Scientist: How does a nanobody hold a surface that combines a cluster of positive charges, polar strands and a small hydrophobic patch? That is the problem posed by our target, a heavy-metal-associated domain-containing protein from Lachnospiraceae.

Target sequence: MGKGLKMTTYMIAGLLFVFCGYVLYNYVRKLRRGDSCCTEGEAPIKKVRVADRNKANYPYQVTLRIEGMTCANCALRVENGLNSLPGAYAQVDLGQHLAKVLCKEAPDIMTLKKAVRDAGYIVVEVKDTEK

Starting nanobody: EVQLLESGGGLVQPGGSLRLSCAASGRTDDLYAMGWFRQAPGKGREFVATINLTFDIPYYGDSVKGRFTISRDNSKNTAYLQMNSLRAEDTAVYYCAAGESPYRNIREDGDYDYWGQGTQVTVSS

Here is the predicted structure of the unmutated complex.
Amino acid sequence: MGKGLKMTTYMIAGLLFVFCGYVLYNYVRKLRRGDSCCTEGEAPIKKVRVADRNKANYPYQVTLRIEGMTCANCALRVENGLNSLPGAYAQVDLGQHLAKVLCKEAPDIMTLKKAVRDAGYIVVEVKDTEK
Amino acid sequence: EVQLLESGGGLVQPGGSLRLSCAASGRTDDLYAMGWFRQAPGKGREFVATINLTFDIPYYGDSVKGRFTISRDNSKNTAYLQMNSLRAEDTAVYYCAAGESPYRNIREDGDYDYWGQGTQVTVSS
Repeated sequence: MGKGLKMTTYMIAGLLFVFCGYVLYNYVRKLRRGDSCCTEGEAPIKKVRVADRNKANYPYQVTLRIEGMTCANCALRVENGLNSLPGAYAQVDLGQHLAKVLCKEAPDIMTLKKAVRDAGYIVVEVKDTEK
Repeated sequence: EVQLLESGGGLVQPGGSLRLSCAASGRTDDLYAMGWFRQAPGKGREFVATINLTFDIPYYGDSVKGRFTISRDNSKNTAYLQMNSLRAEDTAVYYCAAGESPYRNIREDGDYDYWGQGTQVTVSS
């Protein structure tokens, strides 16, 4: 009779341990999956370097206001998307939520918006400036 | 990969002026901001001024606004801090700082990647 009670106790403790381990495992997996963009301590995304870094060769300038950038890697994803466009030289200001895009040819606003959207963010305003 | 060389500190009387310089060398085309922080003995590091290099927008700490002016010479990769109407409480070691990452808060010292050696500014009668 006493052995049955001890065996039941061990079975319940074992089930609780497995359950707690499973819950902790799922919680840790969720954390590791959950925030690849804005997680503190993630390795910085490598910048796309623009071939022509002489800004005088870019007669056109457009400023974009972009929502959703919350960390340096978010801003770098947007910057890299813009800098991958031919004839574009962009720099993002995360604190102002702005991107300054220098262009060698008259800017195609739809292409710029698409590059930002493809990086995962949204242009909410185009602040056109002359050049 | 960026090196900051500071100059311009010293001893000055209250009400006097100093100009600090910070020359950046190396891969300076990746910089987003340059500026100064200061640290008085026994105190934490305080934001003084910074200039956003993308839009040339200056930012000032509340204690120095109206008295200090930050500017830069893009051709020399050099930032300048003109300090006017100096007070005893401005006495500190002034550190030039530069960052190569986009900033959420340009006023936070944790967002700067490169630091100068520090220059002493002493305001004493």

Colleague: Every structure and verdict here comes from prediction, not from measured affinity. Numbering is sequential along each chain, with no antibody scheme. At the start, the binder's CDR1 offers acids to target K47, R49 and R53. In CDR2, F55 lies against target T63, D93, L98 and K100, while CDR3 reaches the hydrophobic patch.

Scientist: What does the first step, D29L+P102K, do?

Colleague: It is predicted to diminish binding sharply. Binder D29 forms a salt bridge with target R53, and binder P102 rests on the target's helical A75 and L76. The mutant has no reliable placement. Losing a charge pair or pushing lysine into a nonpolar patch could each be responsible. The starting design remains the parent, the one we build on.

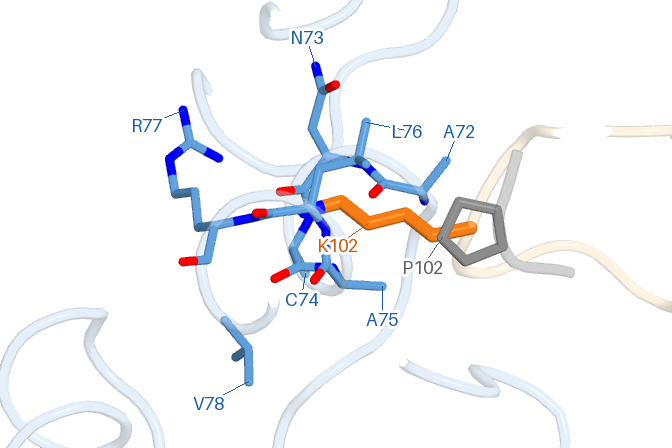
P102K is overlaid on the parent's pose, with the old side chain gray, the new one orange and target residues, including A72, A75 and L76, blue. Dashes in these pictures mark polar contacts in a single prediction; some don't hold up in repeat predictions, and the text doesn't count them.

Scientist: What about E108D, in CDR3?

Colleague: This is predicted to boost binding, and it becomes the parent. Neither acid touches the target steadily. Elsewhere, binder P102 gains contact with target A72 and L94, while binder D30 loses its salt bridge to target R49. The shorter side chain may act indirectly, changing how the loop sits.

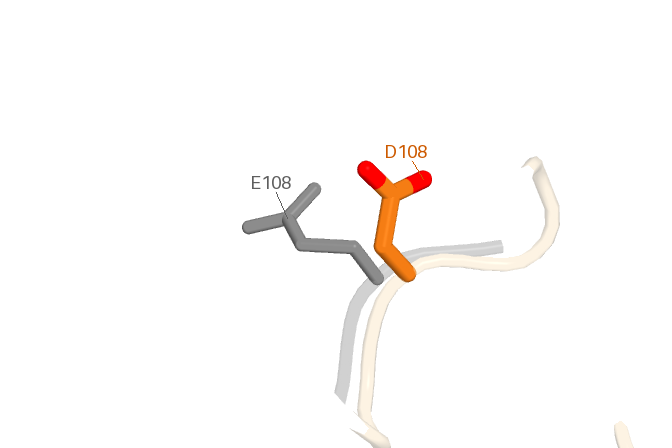
E108D is shown, with no target residue close enough to draw.

Scientist: And Y103F?

Colleague: Removing that hydroxyl is predicted to diminish binding, so the parent stays. Both residues make the same backbone hydrogen bond with target G95, but binder P102 loses its new contacts with target A72 and L94, which may explain the cost.

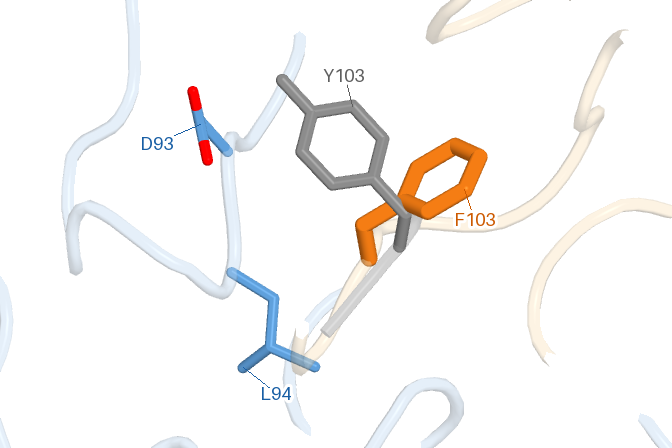
Y103F appears beside target D93 and L94.

Scientist: How does Y32L+N52S fare?

Colleague: The pair is predicted to diminish binding greatly. In the parent, Y32 lies against target K47, E79 and Q91 and hydrogen-bonds to E79, while binder N52 hydrogen-bonds to target D93. No convincing complex emerges afterward. Leucine lacks the hydroxyl and serine may not reach far enough, though their effects cannot be separated.

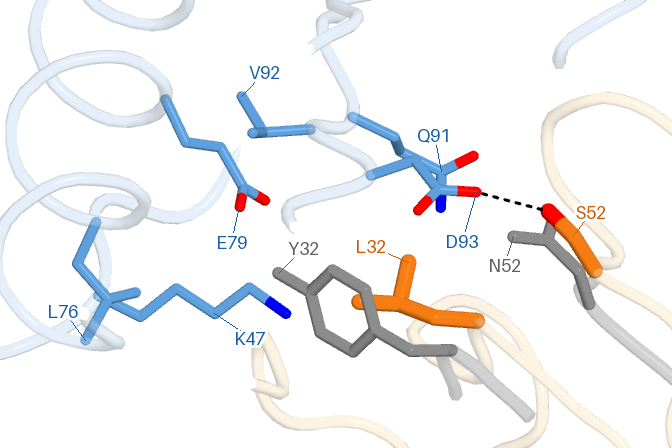
Y32L+N52S is shown with target K47, E79, Q91 and D93.

Scientist: What happens with D111G, in CDR3?

Colleague: It is predicted to diminish binding severely, leaving the binder's position uncertain. D111 has no lasting contact with the target, so the contacts do not explain this result.

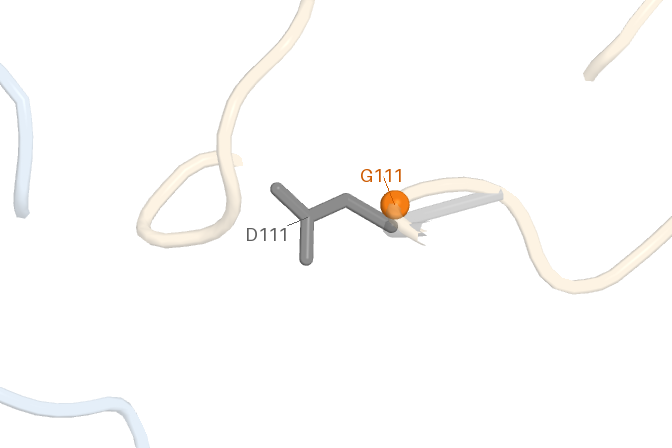
D111G is overlaid on the parent's pose, with no target residue near enough to draw.

Scientist: And D29E+D30W+R104Y?

Colleague: Together they are predicted to diminish binding steeply. The parent's D29 and D30 both pair with target R53, and its R104 hydrogen-bonds to the backbone of target T70. The mutant cannot be placed with confidence. Trading an acid for a bulky ring beside basic residues is one plausible cause among the three changes.

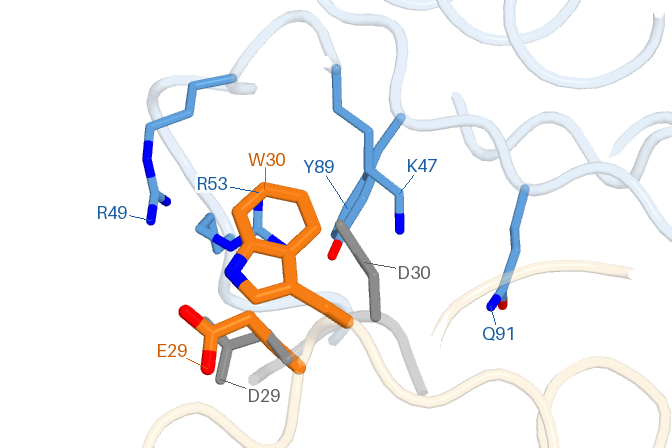
D29E+D30W is overlaid on the parent's pose near target K47, R49 and R53.

Scientist: What comes of D29S+E100L?

Colleague: This step is predicted to diminish binding markedly, and yields no dependable arrangement. Serine cannot replace binder D29's salt bridge to target R53. Binder E100 has a backbone hydrogen bond to target K47, which leucine could in principle keep, but removing two acids probably weakens attraction to this positive region.

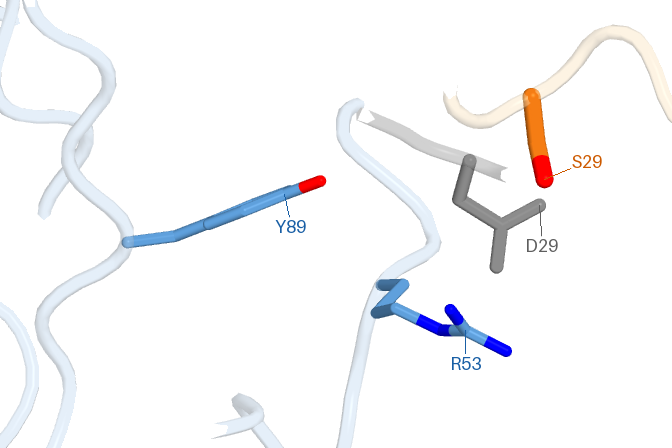
D29S is shown with target R53 and Y89.

Scientist: How about T54N+S101G+Y103F?

Colleague: That combination is predicted to diminish binding heavily. In the parent, T54 fits against target Q91 and K100 with hydrogen bonds to both, S101 has no steady partner, and Y103 bonds to target G95 through the backbone. The new contacts are unclear. Asparagine might fit the strands poorly, or glycine might loosen CDR3.

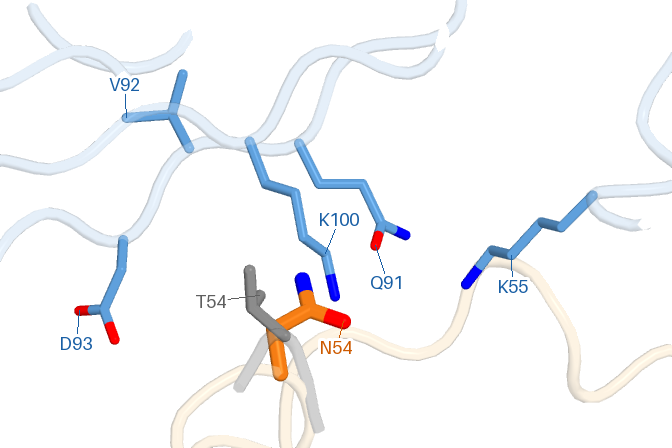
T54N appears among target Q91, V92, D93 and K100.

Scientist: And I57R+Y103F+D111G?

Colleague: These are predicted to boost binding, and all three join E108D in the parent. Binder I57 only grazes target Q96, whereas R57 lies against it and donates a hydrogen bond, as binder Y59 loses its own bond to Q96. Binder F103 keeps the backbone bond to target G95, G111 has no steady contact, and D30 regains its salt bridge to target R49.

Arginine's long, polar side chain is a tempting explanation, but it is never tested alone. Y103F and D111G are each unfavorable singly, so their effects may depend on context.

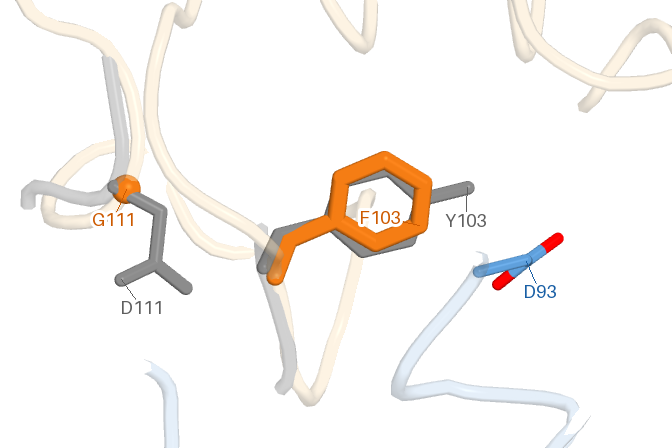
Y103F+D111G is shown with target D93.

Scientist: What does D30E+F103I do?

Colleague: It is predicted to boost binding, giving a new parent. Binder D30 forms salt bridges with target R49 and R53, while the longer E30 pairs with K47 and R49. Binder I103 preserves the backbone bond to target G95, which evidently needs no aromatic ring. Some contacts disappear, including binder Y32's with target K47 and binder T54's hydrogen bond to target Q91. Glutamate's reach may suit the basic loop, but neither mutation can take sole credit.

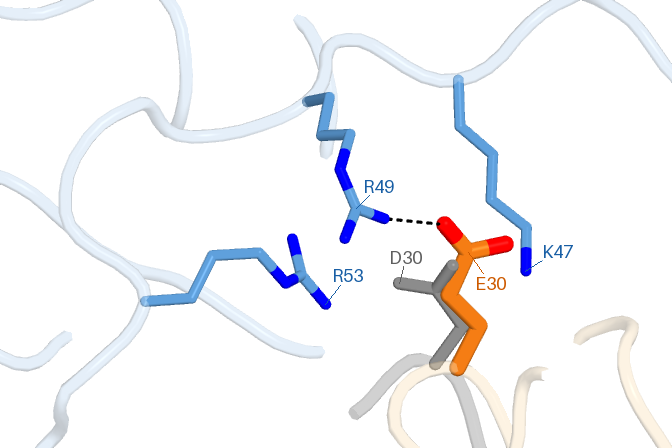
D30E is shown with target K47, R49 and R53.

Scientist: What about Y32R+N52H+P102S?

Colleague: The trio is predicted to diminish binding drastically, with no trustworthy docking. It alters binder Y32 and N52, which hydrogen-bond to target E79 and D93, and binder P102, now nestled among target A72, A75, L76, V92 and L94. Polar serine probably suits that patch poorly, although any of the three could matter.

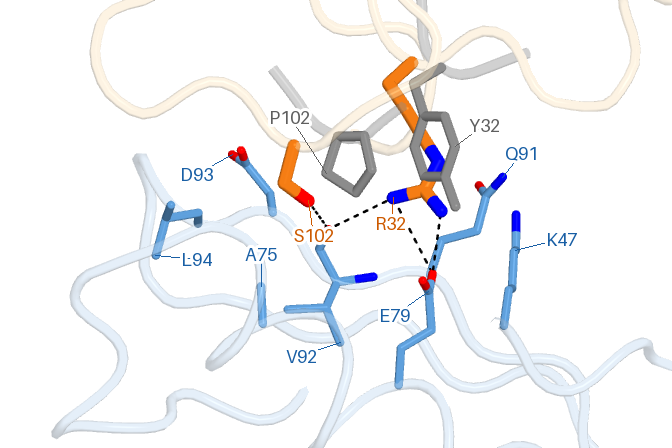
Y32R+P102S appears with target A75, E79, Q91 and L94.

Scientist: And R27Q+R57N+P102F?

Colleague: This is predicted to diminish binding by a wide margin, and the complex is uncertain. Replacing binder R27 removes a positive charge near target R49, which might help. However, asparagine may fall short of binder R57's partner, target Q96, and phenylalanine may be too large for proline's place.

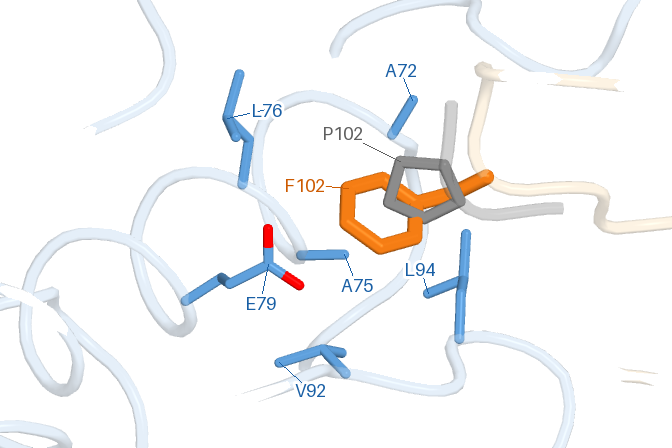
P102F is shown among target A72, A75, L76, V92 and L94.

Scientist: How does T54H+R104H turn out?

Colleague: The two histidines are predicted to diminish binding strongly. The parent's T54 sits against target Q91, V92 and D93 and hydrogen-bonds to the V92 backbone, while its R104 leans on target L94. The mutant has no reliable placement, so crowding of the strands by a ring at 54 is only an inference.

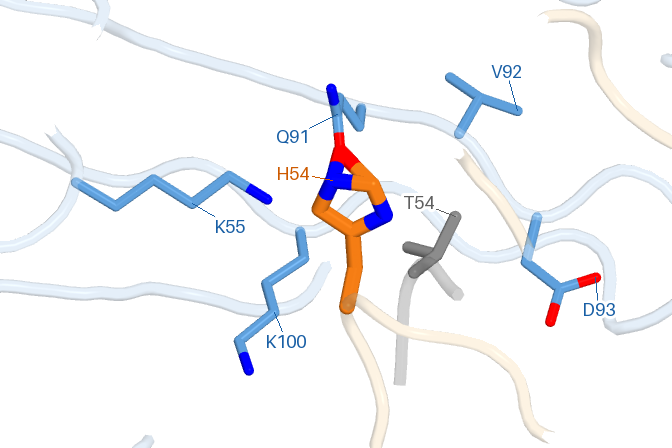
T54H appears beside target Q91, V92, D93 and K100.

Scientist: What of D29Y+Y32F+Y59S?

Colleague: It is predicted to diminish binding greatly, with no clear bound arrangement. The mutations remove the charge that binder D29 offers target R49 and R53, and the hydroxyl that binder Y32 offers target E79. These seem likelier causes than the change at binder Y59, which only brushes target Q96.

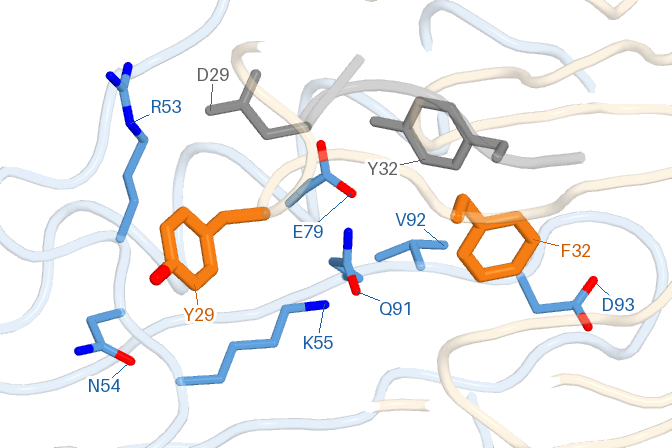
D29Y+Y32F is shown with target R53, E79 and Q91.

Scientist: And P102R?

Colleague: Alone, it is predicted to diminish binding sharply. Proline's fit among target A72, A75, L76, V92 and L94 gives way to an uncertain complex. This isolates the position, and suggests that the patch prefers a compact nonpolar residue, that the loop needs proline's rigidity, or both.

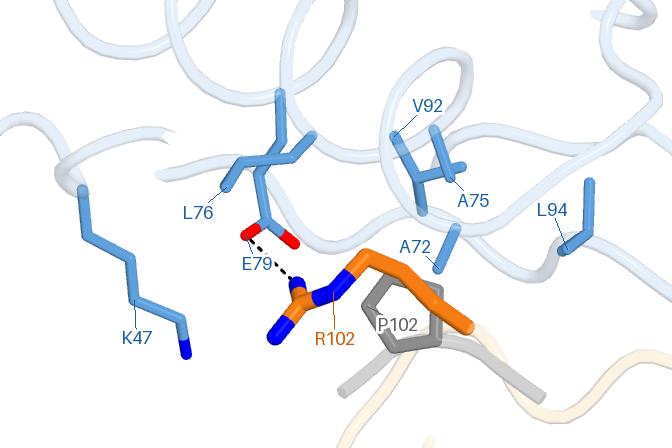
P102R is overlaid on the parent's pose near target A72, A75, L76, V92 and L94.

Scientist: What happens with E30Q+P102W+R104L?

Colleague: This step is predicted to diminish binding severely, and no credible placement remains. Glutamine lacks the charge behind binder E30's salt bridges to target K47 and R49. Tryptophan may overfill proline's patch, and leucine may not reproduce binder R104's contact with target L94.

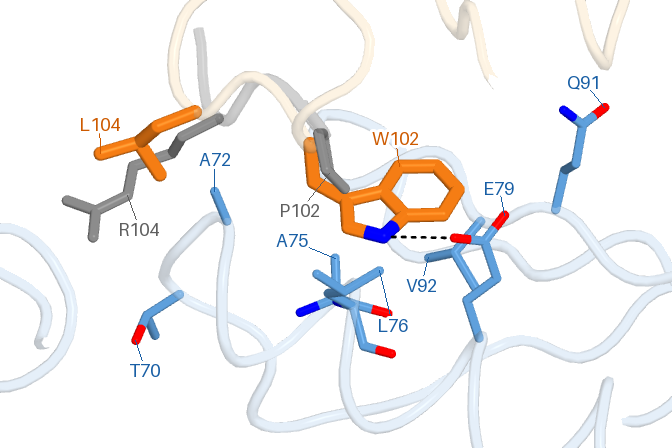
P102W+R104L is shown with target T70, A72, A75 and L76.

Scientist: Which design is best overall?

Colleague: The one carrying D30E+I57R+Y103I+E108D+D111G, a combination predicted to boost binding greatly over the start, with a confidently modelled interface.

Final nanobody: EVQLLESGGGLVQPGGSLRLSCAASGRTDELYAMGWFRQAPGKGREFVATINLTFDRPYYGDSVKGRFTISRDNSKNTAYLQMNSLRAEDTAVYYCAAGESPIRNIRDDGGYDYWGQGTQVTVSS

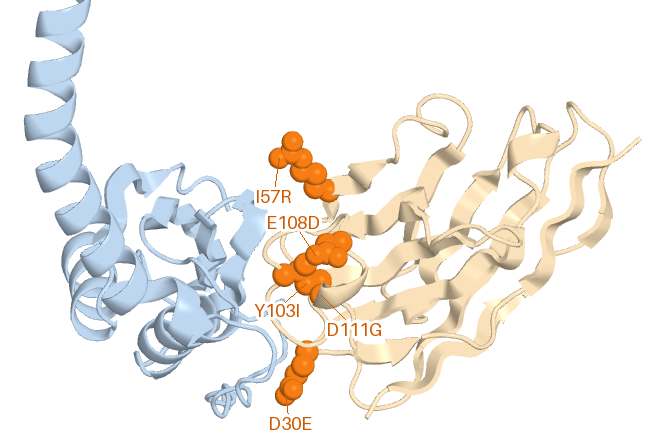
The whole final complex shows the target in pale blue, the binder in pale orange and side chains that differ from the start as orange spheres.

Scientist: So what does this target want from a binder?

Colleague: The predictions favor acids at binder 29 and 30, facing target K47, R49 and R53. They favor hydrogen-bond donors at binder Y32, N52 and R57 for target E79, D93 and Q96, with the binder's small T54 and aromatic F55 against the strands. In CDR3, compact P102 covers the hydrophobic patch, and the backbone at 103 pairs with target G95.

They argue against replacing binder P102, removing the CDR1 acids, or changing Y32 or T54, though only P102 is tested alone. Binder positions 108 and 111 also need care, since mutations there shift predicted binding without any steady contact with the target.